# Fitting a nanobody to a helical face of SdhE

How do you cover a greasy patch that is surrounded by charges? This site on the FAD assembly factor SdhE from Thorsellia mixes valine, leucine and isoleucine with arginines and acids, so a binder must bury nonpolar surface while leaving charged groups a partner or access to water.

Target sequence: MTTHTNDNPLTPDQRARVKWACRRGMKELDLALMPFFDYEYDDLSYDEQVDFIRLLEHPDPDLFNWLMNKGLPQDEALQATIELIQNKNKQRGAVPYA

Starting nanobody (VHH): EVQLLESGGGLVQPGGSLRLSCAASGRNASKYAIGWFRQAPGKGREFVATINYDGSSTYYGDSVKGRFTISRDNSKNTAYLQMNSLRAEDTAVYYCAADVVGIRLSGDPEDYDYWGQGTQVTVSS

Computed backbone of the complex, before any changes:
């Protein structure tokens, strides 16, 4: 039985590992990724959450270029993930550093 | 949600080779890291090897590096462990496991979310 919608949330340990991966040590990336994770991630569909995890596997220069509109990933799911991050961050605006 | 089934274990002489398979099924199974662990009688689980979702990164335990190779074929939802130059100390039950997060490949069994039932490998003269 493998039919799912959004009934497979990440465990607290899994979530913590994703949160840790959002911290890149580069200010521009941390400001884009960490607030997105803190404010938006839990409300994403499971498939969106998995796609975000896959995005985080990419090197900082790729993430920086994509988030600053200096190129797009080839993968359409990663393109959608970049756009989702940018849209949510624009709508939310600047937040205190968590 | 993910089921893992190991196969390919058996009896082999020292210096021989075996290939283990880990067939995965379920939602997003191709998007998870796959690891192999082994457990000899009376011992804890030992990390063997892990591979990320698209196969671009691998990580090996020190005791098997250079002898074992992990790979995967996502068109078949199957990961493989090629074991060469087998030694008596490789005798164990081998388990495959899936790590949903899998961003940083982990040798810690507590990071793995789904586990197979295991396949026995016995290396004996």
């Amino acid at each position: 039985m493998t039919t799912h919608t959004n009934d497979n949330p990440l465990t607290p340990d899994q979530r913590a590992r994703v949160k840790w991966a959002c911290r890149r040590g580069m200010k521009e990336l941390d400001l884009a990724l960490m607030p997105f994770f803190d404010y938006e991630y839990d409300d994403l569909s499971y498939d969106e959450q998995v796609d975000f995890i896959r995005l985080l596997e990419h090197p900082d220069p790729d993430l920086f270029n994509w988030l600053m509109n200096k190129g797009l990933p080839q993968d359409e799911a990663l393109q959608a993930t970049i756009e989702l991050i940018q849209n949510k961050n624009k709508q939310r605006g600047a937040v205190p550093y968590a | 949600e993910v089921q893992l089934l190991e196969s390919g274990g058996g009896l082999v002489q020292p210096g021989g080779s075996l290939r283990l398979s880990c067939a995965a099924s379920g939602r997003n199974a191709s998007k998870y890291a796959i690891g192999w662990f082994r457990q000899a009688p009376g011992k804890g689980r030992e990390f063997v090897a892990t591979i990320n979702y698209d196969g671009s990164s691998t990580y090996y335990g020190d005791s098997v590096k250079g002898r074992f190779t992990i790979s995967r074929d996502n068109s078949k939802n199957t990961a493989y462990l090629q074991m060469n130059s087998l030694r008596a100390e490789d005798t164990a039950v081998y388990y495959c496991a899936a790590d949903v997060v899998g961003i940083r490949l982990s040798g810690d069994p507590e990071d793995y979310d789904y586990w197979g039932q295991g396949t026995q490998v016995t290396v004996s003269s």

All structures and outcomes here are unverified predictions from a model, not measurements. Each mutant was built from and compared with the reference, the best design up to that point. Numbering is sequential along each chain.

## G102F and D111N

Together, the CDR3 mutations G102F and D111N were predicted to weaken binding. Phenylalanine only grazed target I53 and E57, while position 111 stayed against target R17 but lost its backbone hydrogen bond to it. Backbone bonds from binder K31 and V101 to target R54 also disappeared. The pairing left the blame unassigned.

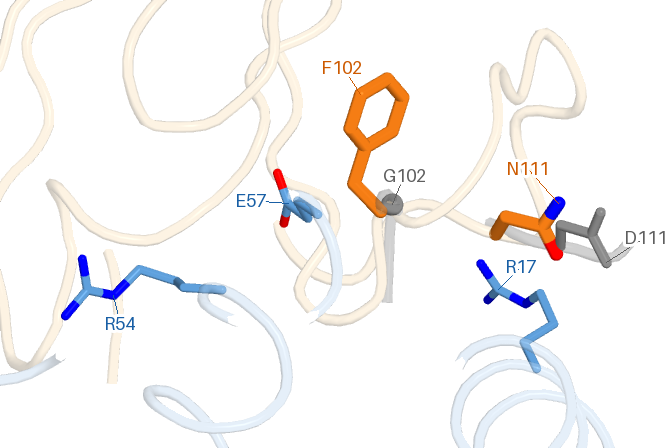
G102F and D111N near target R17, R54 and E57, with old side chains gray, new ones orange and target residues blue. Throughout, dashed lines are the polar contacts of just the one model drawn; the text goes by what most predictions agree on, which may be fewer bonds.

## V101Y

With V101Y in CDR3, the modelled interface deteriorated sharply. Valine had nestled against target Q14, R17 and V18, whereas the mutant could not be placed reliably. The aromatic ring was probably too large for that space.

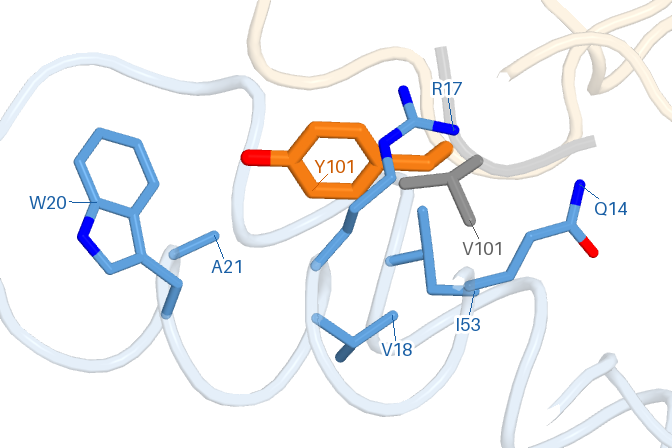
V101Y with target Q14, R17, V18 and I53.

## G26E and Y32D

Two CDR1 mutations, G26E and Y32D, were predicted to weaken binding greatly. G26 had lacked a lasting contact, Y32 had hydrogen-bonded to target Y46, and the mutant had no dependable binding orientation. Added negative charge may have suited this loop poorly, since it faced target D47 and D51.

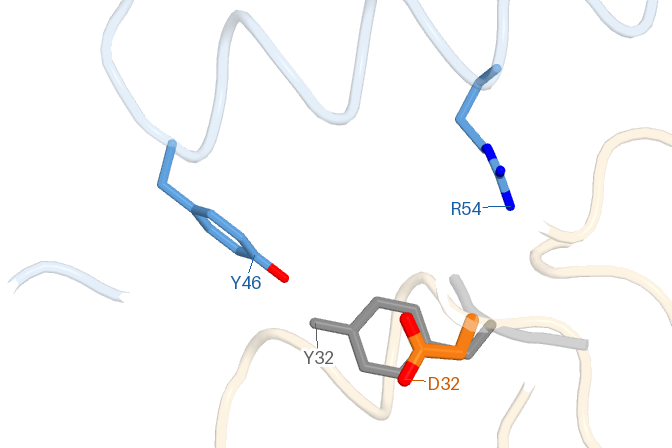
Y32D with target Y46 and R54.

## V101I

V101I left predicted binding essentially unchanged and was not kept. Isoleucine preserved valine's contacts and also reached target L10 and I53, so an extra carbon seemed to fit without bringing any benefit.

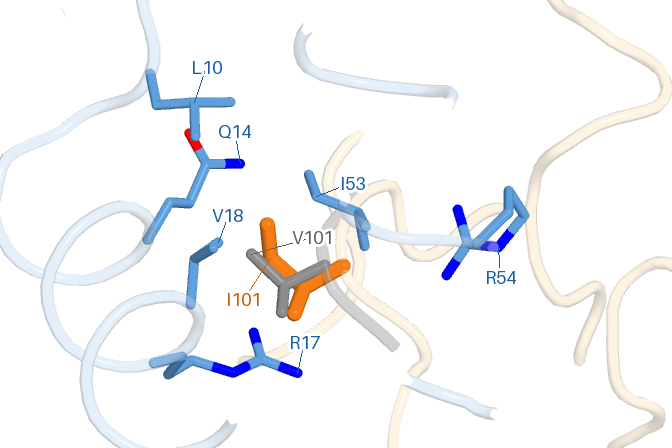
V101I among target L10, Q14, R17, V18 and I53.

## D99S

The modelled interface improved with D99S in CDR3, and this mutant became the reference. Aspartate had formed a salt bridge with target R17; serine had no lasting partner. Elsewhere, binder Y32 and V101 settled against target V50 and I53 respectively, although backbone bonds to target R54 were lost. Perhaps the salt bridge had not repaid the cost of stripping water from the aspartate.

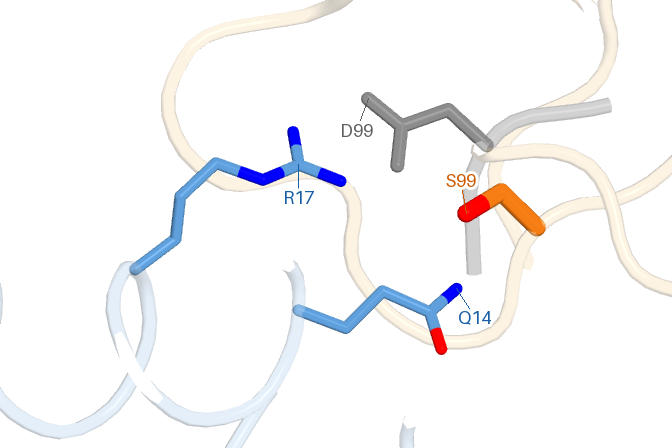
D99S beside target Q14 and R17.

## S57R and V100R

S57R in CDR2 and V100R in CDR3 were together predicted to strengthen binding, and both were carried forward. Binder R57 merely brushed target E57. At position 100, valine had only skimmed the surface, but the long arginine lay against target L10 and hydrogen-bonded to target N8, including its backbone, and Q14. That made V100R the likelier contributor, though this pair alone could not establish it.

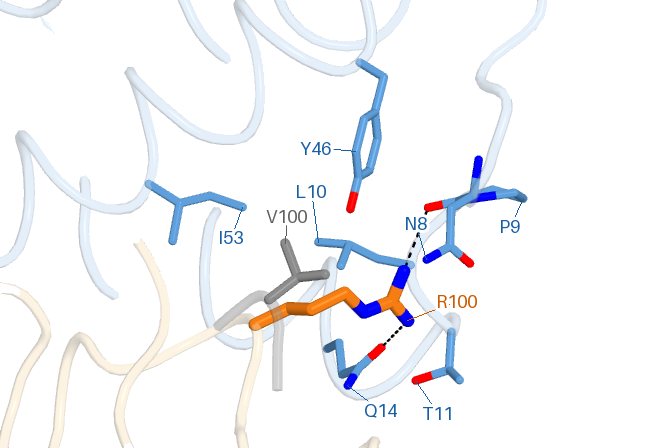
V100R with target N8, P9, L10 and Q14.

## G102N

G102N in CDR3 was predicted to weaken binding. Glycine's faint contact with target E57 vanished, and neighboring binder I103 came away from target V18. Glycine may have allowed a backbone shape that helped seat its neighbor.

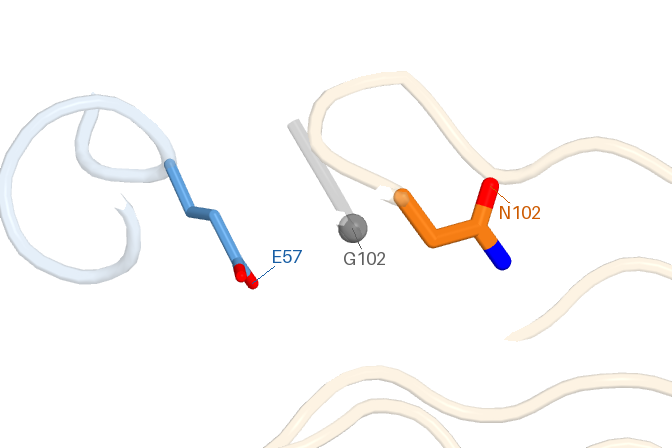
G102N near target E57.

## Y53W

The modelled interface deteriorated severely with Y53W in CDR2. Tyrosine had rested against target R54 and E57 and hydrogen-bonded to H58. Tryptophan kept target R54 and reached L78 but lost the other contacts, suggesting that a larger ring could not replace a well-placed hydroxyl.

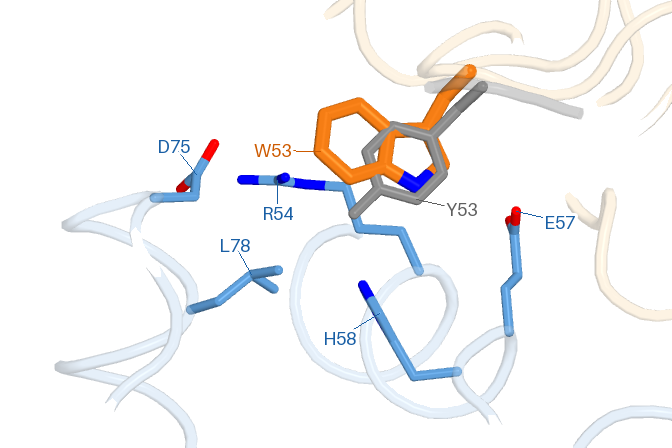
Y53W with target R54, E57, H58 and L78.

## Y53H

Y53H, at the same position, was predicted to weaken binding greatly. Histidine still lay against target R54 and E57, but hydrogen-bonded to E57 instead of H58. Both replacements thus lost the bond to target H58, which may require tyrosine's particular reach.

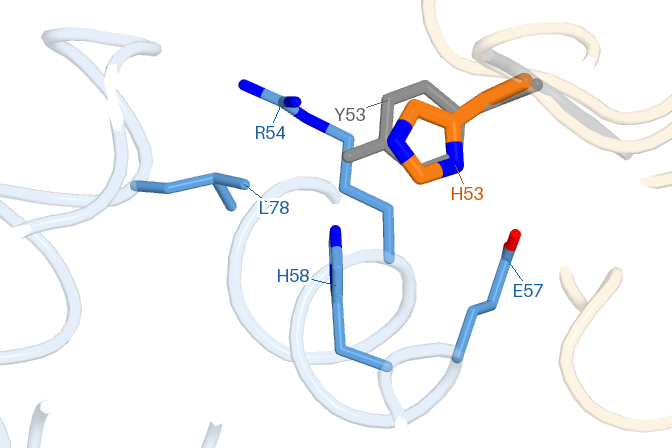
Y53H with target R54, E57 and H58.

## I103R

I103R in CDR3 made the modelled interface deteriorate drastically. Isoleucine had covered target V18, A21, I53, L56 and E57, and no reliable complex emerged with arginine. Burying a long, charged side chain in this mostly nonpolar patch was probably too costly.

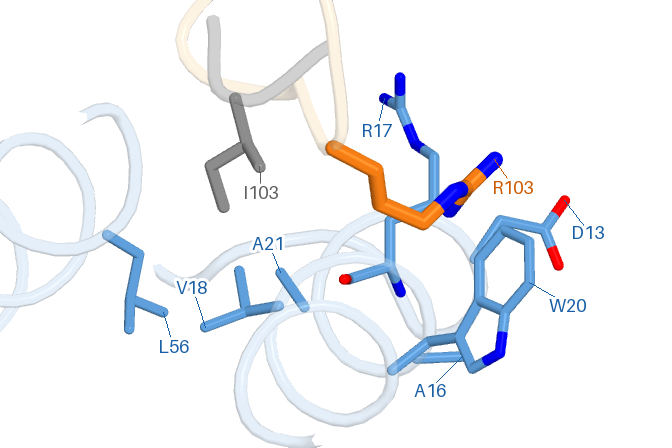
I103R laid onto the earlier design's pose, near target R17, V18, A21 and L56.

## V101A

V101A was predicted to weaken binding substantially. Valine had touched target L10, Q14 and V18, while alanine reached only Q14. Alongside the tyrosine result, this suggested a space that a medium-sized side chain filled best.

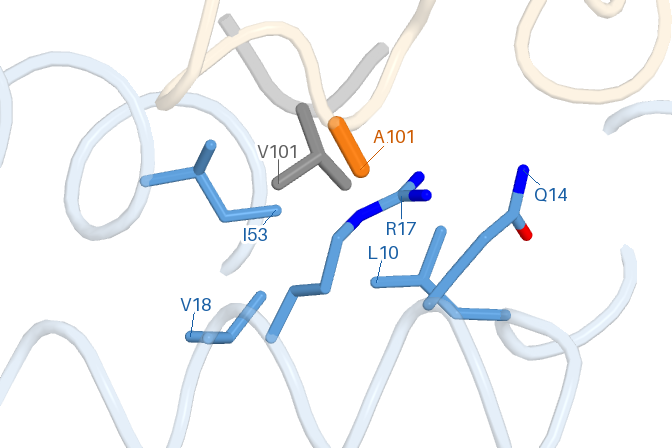
V101A with target L10, Q14 and V18.

## N52P

With N52P in CDR2, the modelled interface deteriorated. Both residues made only glancing contact with target E57, so the contacts did not explain the result. Proline may have constrained the backbone next to binder Y53.

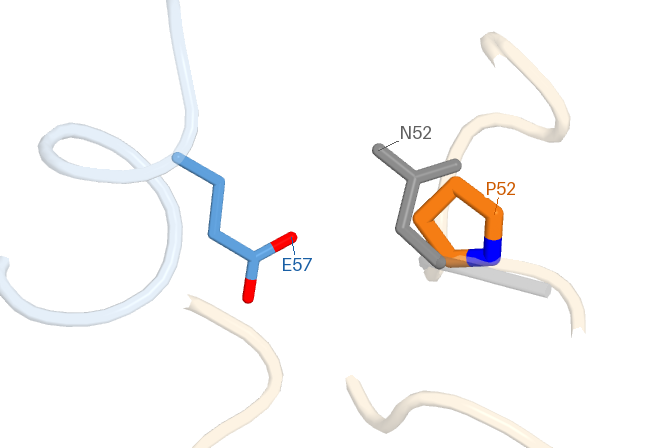
N52P near target E57.

## K31R

K31R in CDR1 was predicted to weaken binding sharply. Like lysine, arginine lay against target V50 and the positively charged R54, but it lacked the salt bridge to target D51. It apparently kept a repulsion while losing the attraction that had offset it.

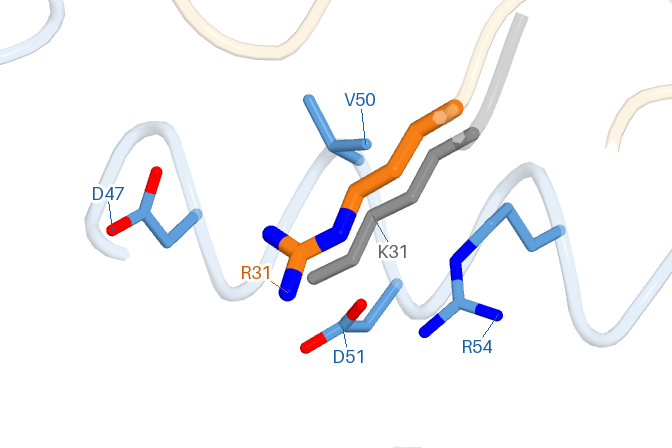
K31R among target D47, V50, D51 and R54.

## R57S

The CDR2 reversion R57S made little difference to predicted binding, and the reference kept its arginine. Serine gave up only a marginal contact with target E57. Because this mutant retained binder R100, it pointed to V100R as the source of the earlier gain.

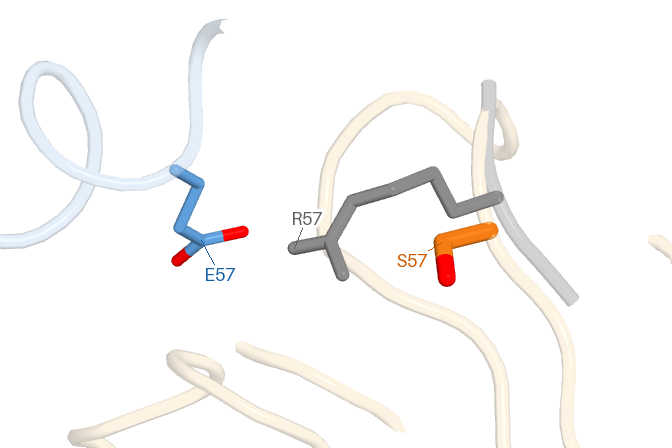
R57S near target E57.

## G102H

The modelled interface deteriorated with G102H. Histidine, like glycine, scarcely met target E57, leaving no explanation in the contacts. Every mutant that replaced this glycine fared worse, consistent with a need for flexibility or very little bulk.

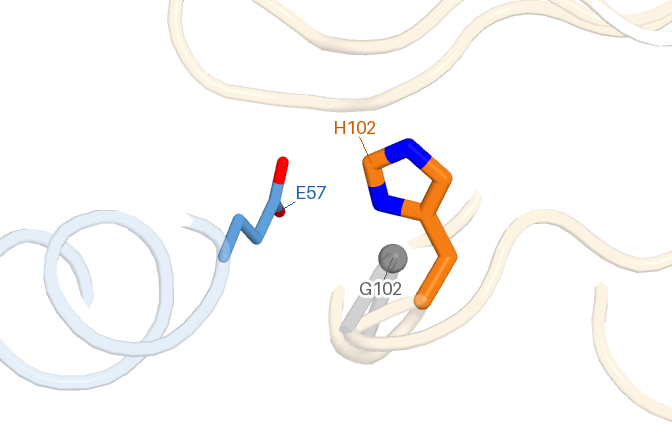
G102H beside target E57.

## Y32F

Y32F in CDR1 was predicted to strengthen binding and joined the reference. Removing the hydroxyl ended a hydrogen bond to target Y46, but the ring stayed against target V50, and binder V101 regained contact with target R17. The hydroxyl may have cost more to bury than its bond returned.

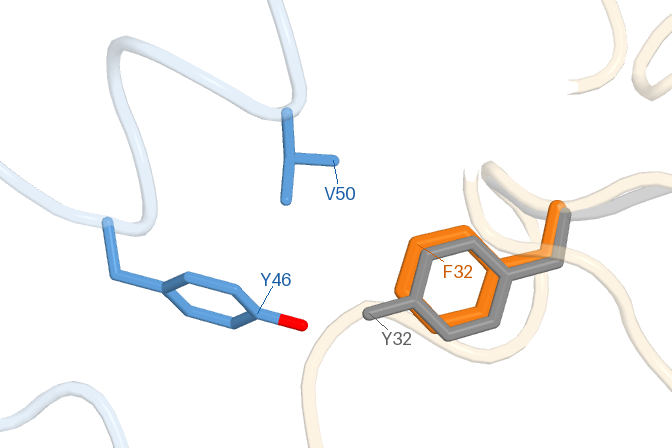
Y32F with target Y46 and V50.

## V101I on the updated reference

In this background, V101I left the modelled interface about as good as before, so valine stayed. Isoleucine held target Q14, R17 and I53 but lost L10 and V18, while binder R100 gained a hydrogen bond to target Y46. These shifts may have cancelled out.

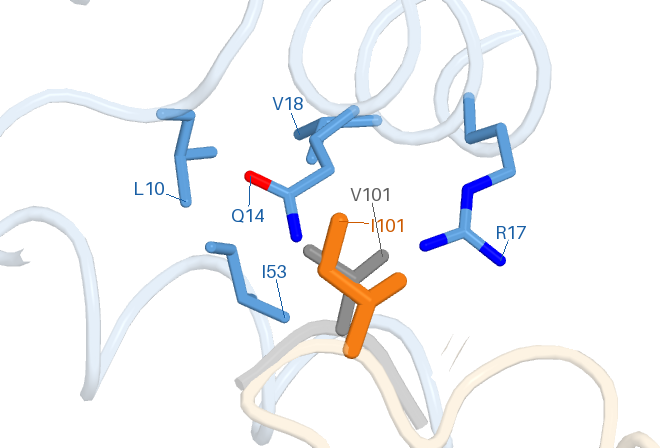
V101I with target L10, Q14, R17, V18 and I53.

## R27G

R27G in CDR1 was predicted to weaken binding. It removed a salt bridge to target D47, and binder E1 lost its hydrogen bond to target N8. This charge pair seemed useful, although glycine may also have loosened the loop.

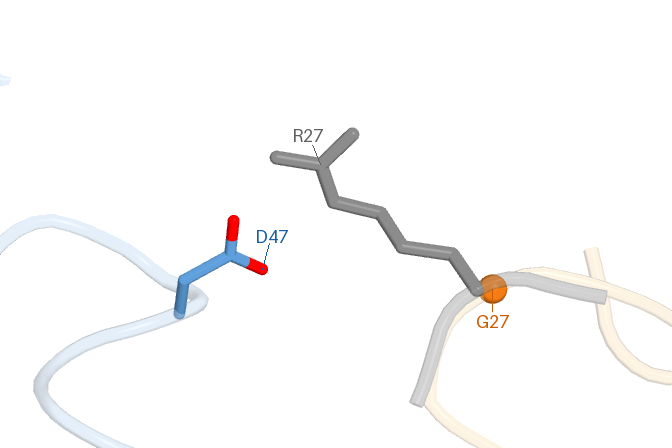
R27G near target D47.

## The resulting design

The best design carried Y32F, S57R, D99S and V100R. Its interface was modelled with confidence, and it was predicted to bind far better than the starting nanobody.

Final sequence: EVQLLESGGGLVQPGGSLRLSCAASGRNASKFAIGWFRQAPGKGREFVATINYDGSRTYYGDSVKGRFTISRDNSKNTAYLQMNSLRAEDTAVYYCAASRVGIRLSGDPEDYDYWGQGTQVTVSS

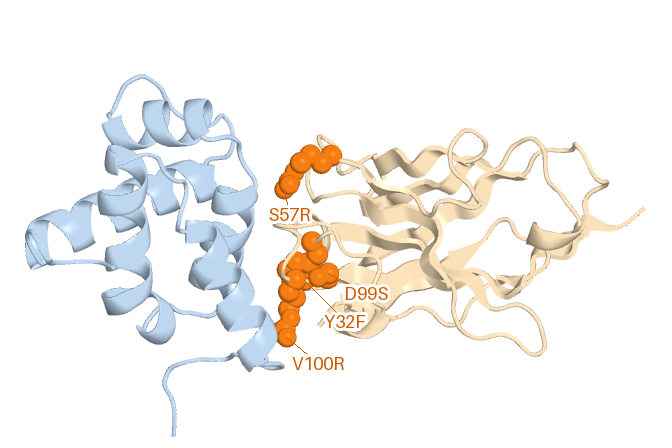
The final complex, with the target pale blue, the binder pale orange and side chains that differ from the start as orange spheres.

## What this target wants from a binder

The predictions favored a compact, branched hydrophobic center in CDR3. Binder I103 covered target V18, A21, I53 and L56, valine or isoleucine suited position 101, and glycine linked the two. Beside them, binder R100 supplied the length and hydrogen-bond donors to reach target Q14 and the backbone of N8 and P9.

Around that center, the preferred polar contacts were specific: binder R27 with target D47, binder K31 with target D51, and binder Y53 with target H58. Others were dispensable, since serine beat aspartate at binder position 99 and phenylalanine beat tyrosine at 32.

On the binder, the predictions argued against arginine at 103, a tiny or bulky residue at 101, side chains at 102, proline at 52 and the pair of added acids in CDR1. Even similar-looking replacements, arginine at 31 and tryptophan or histidine at 53, were strongly disfavored.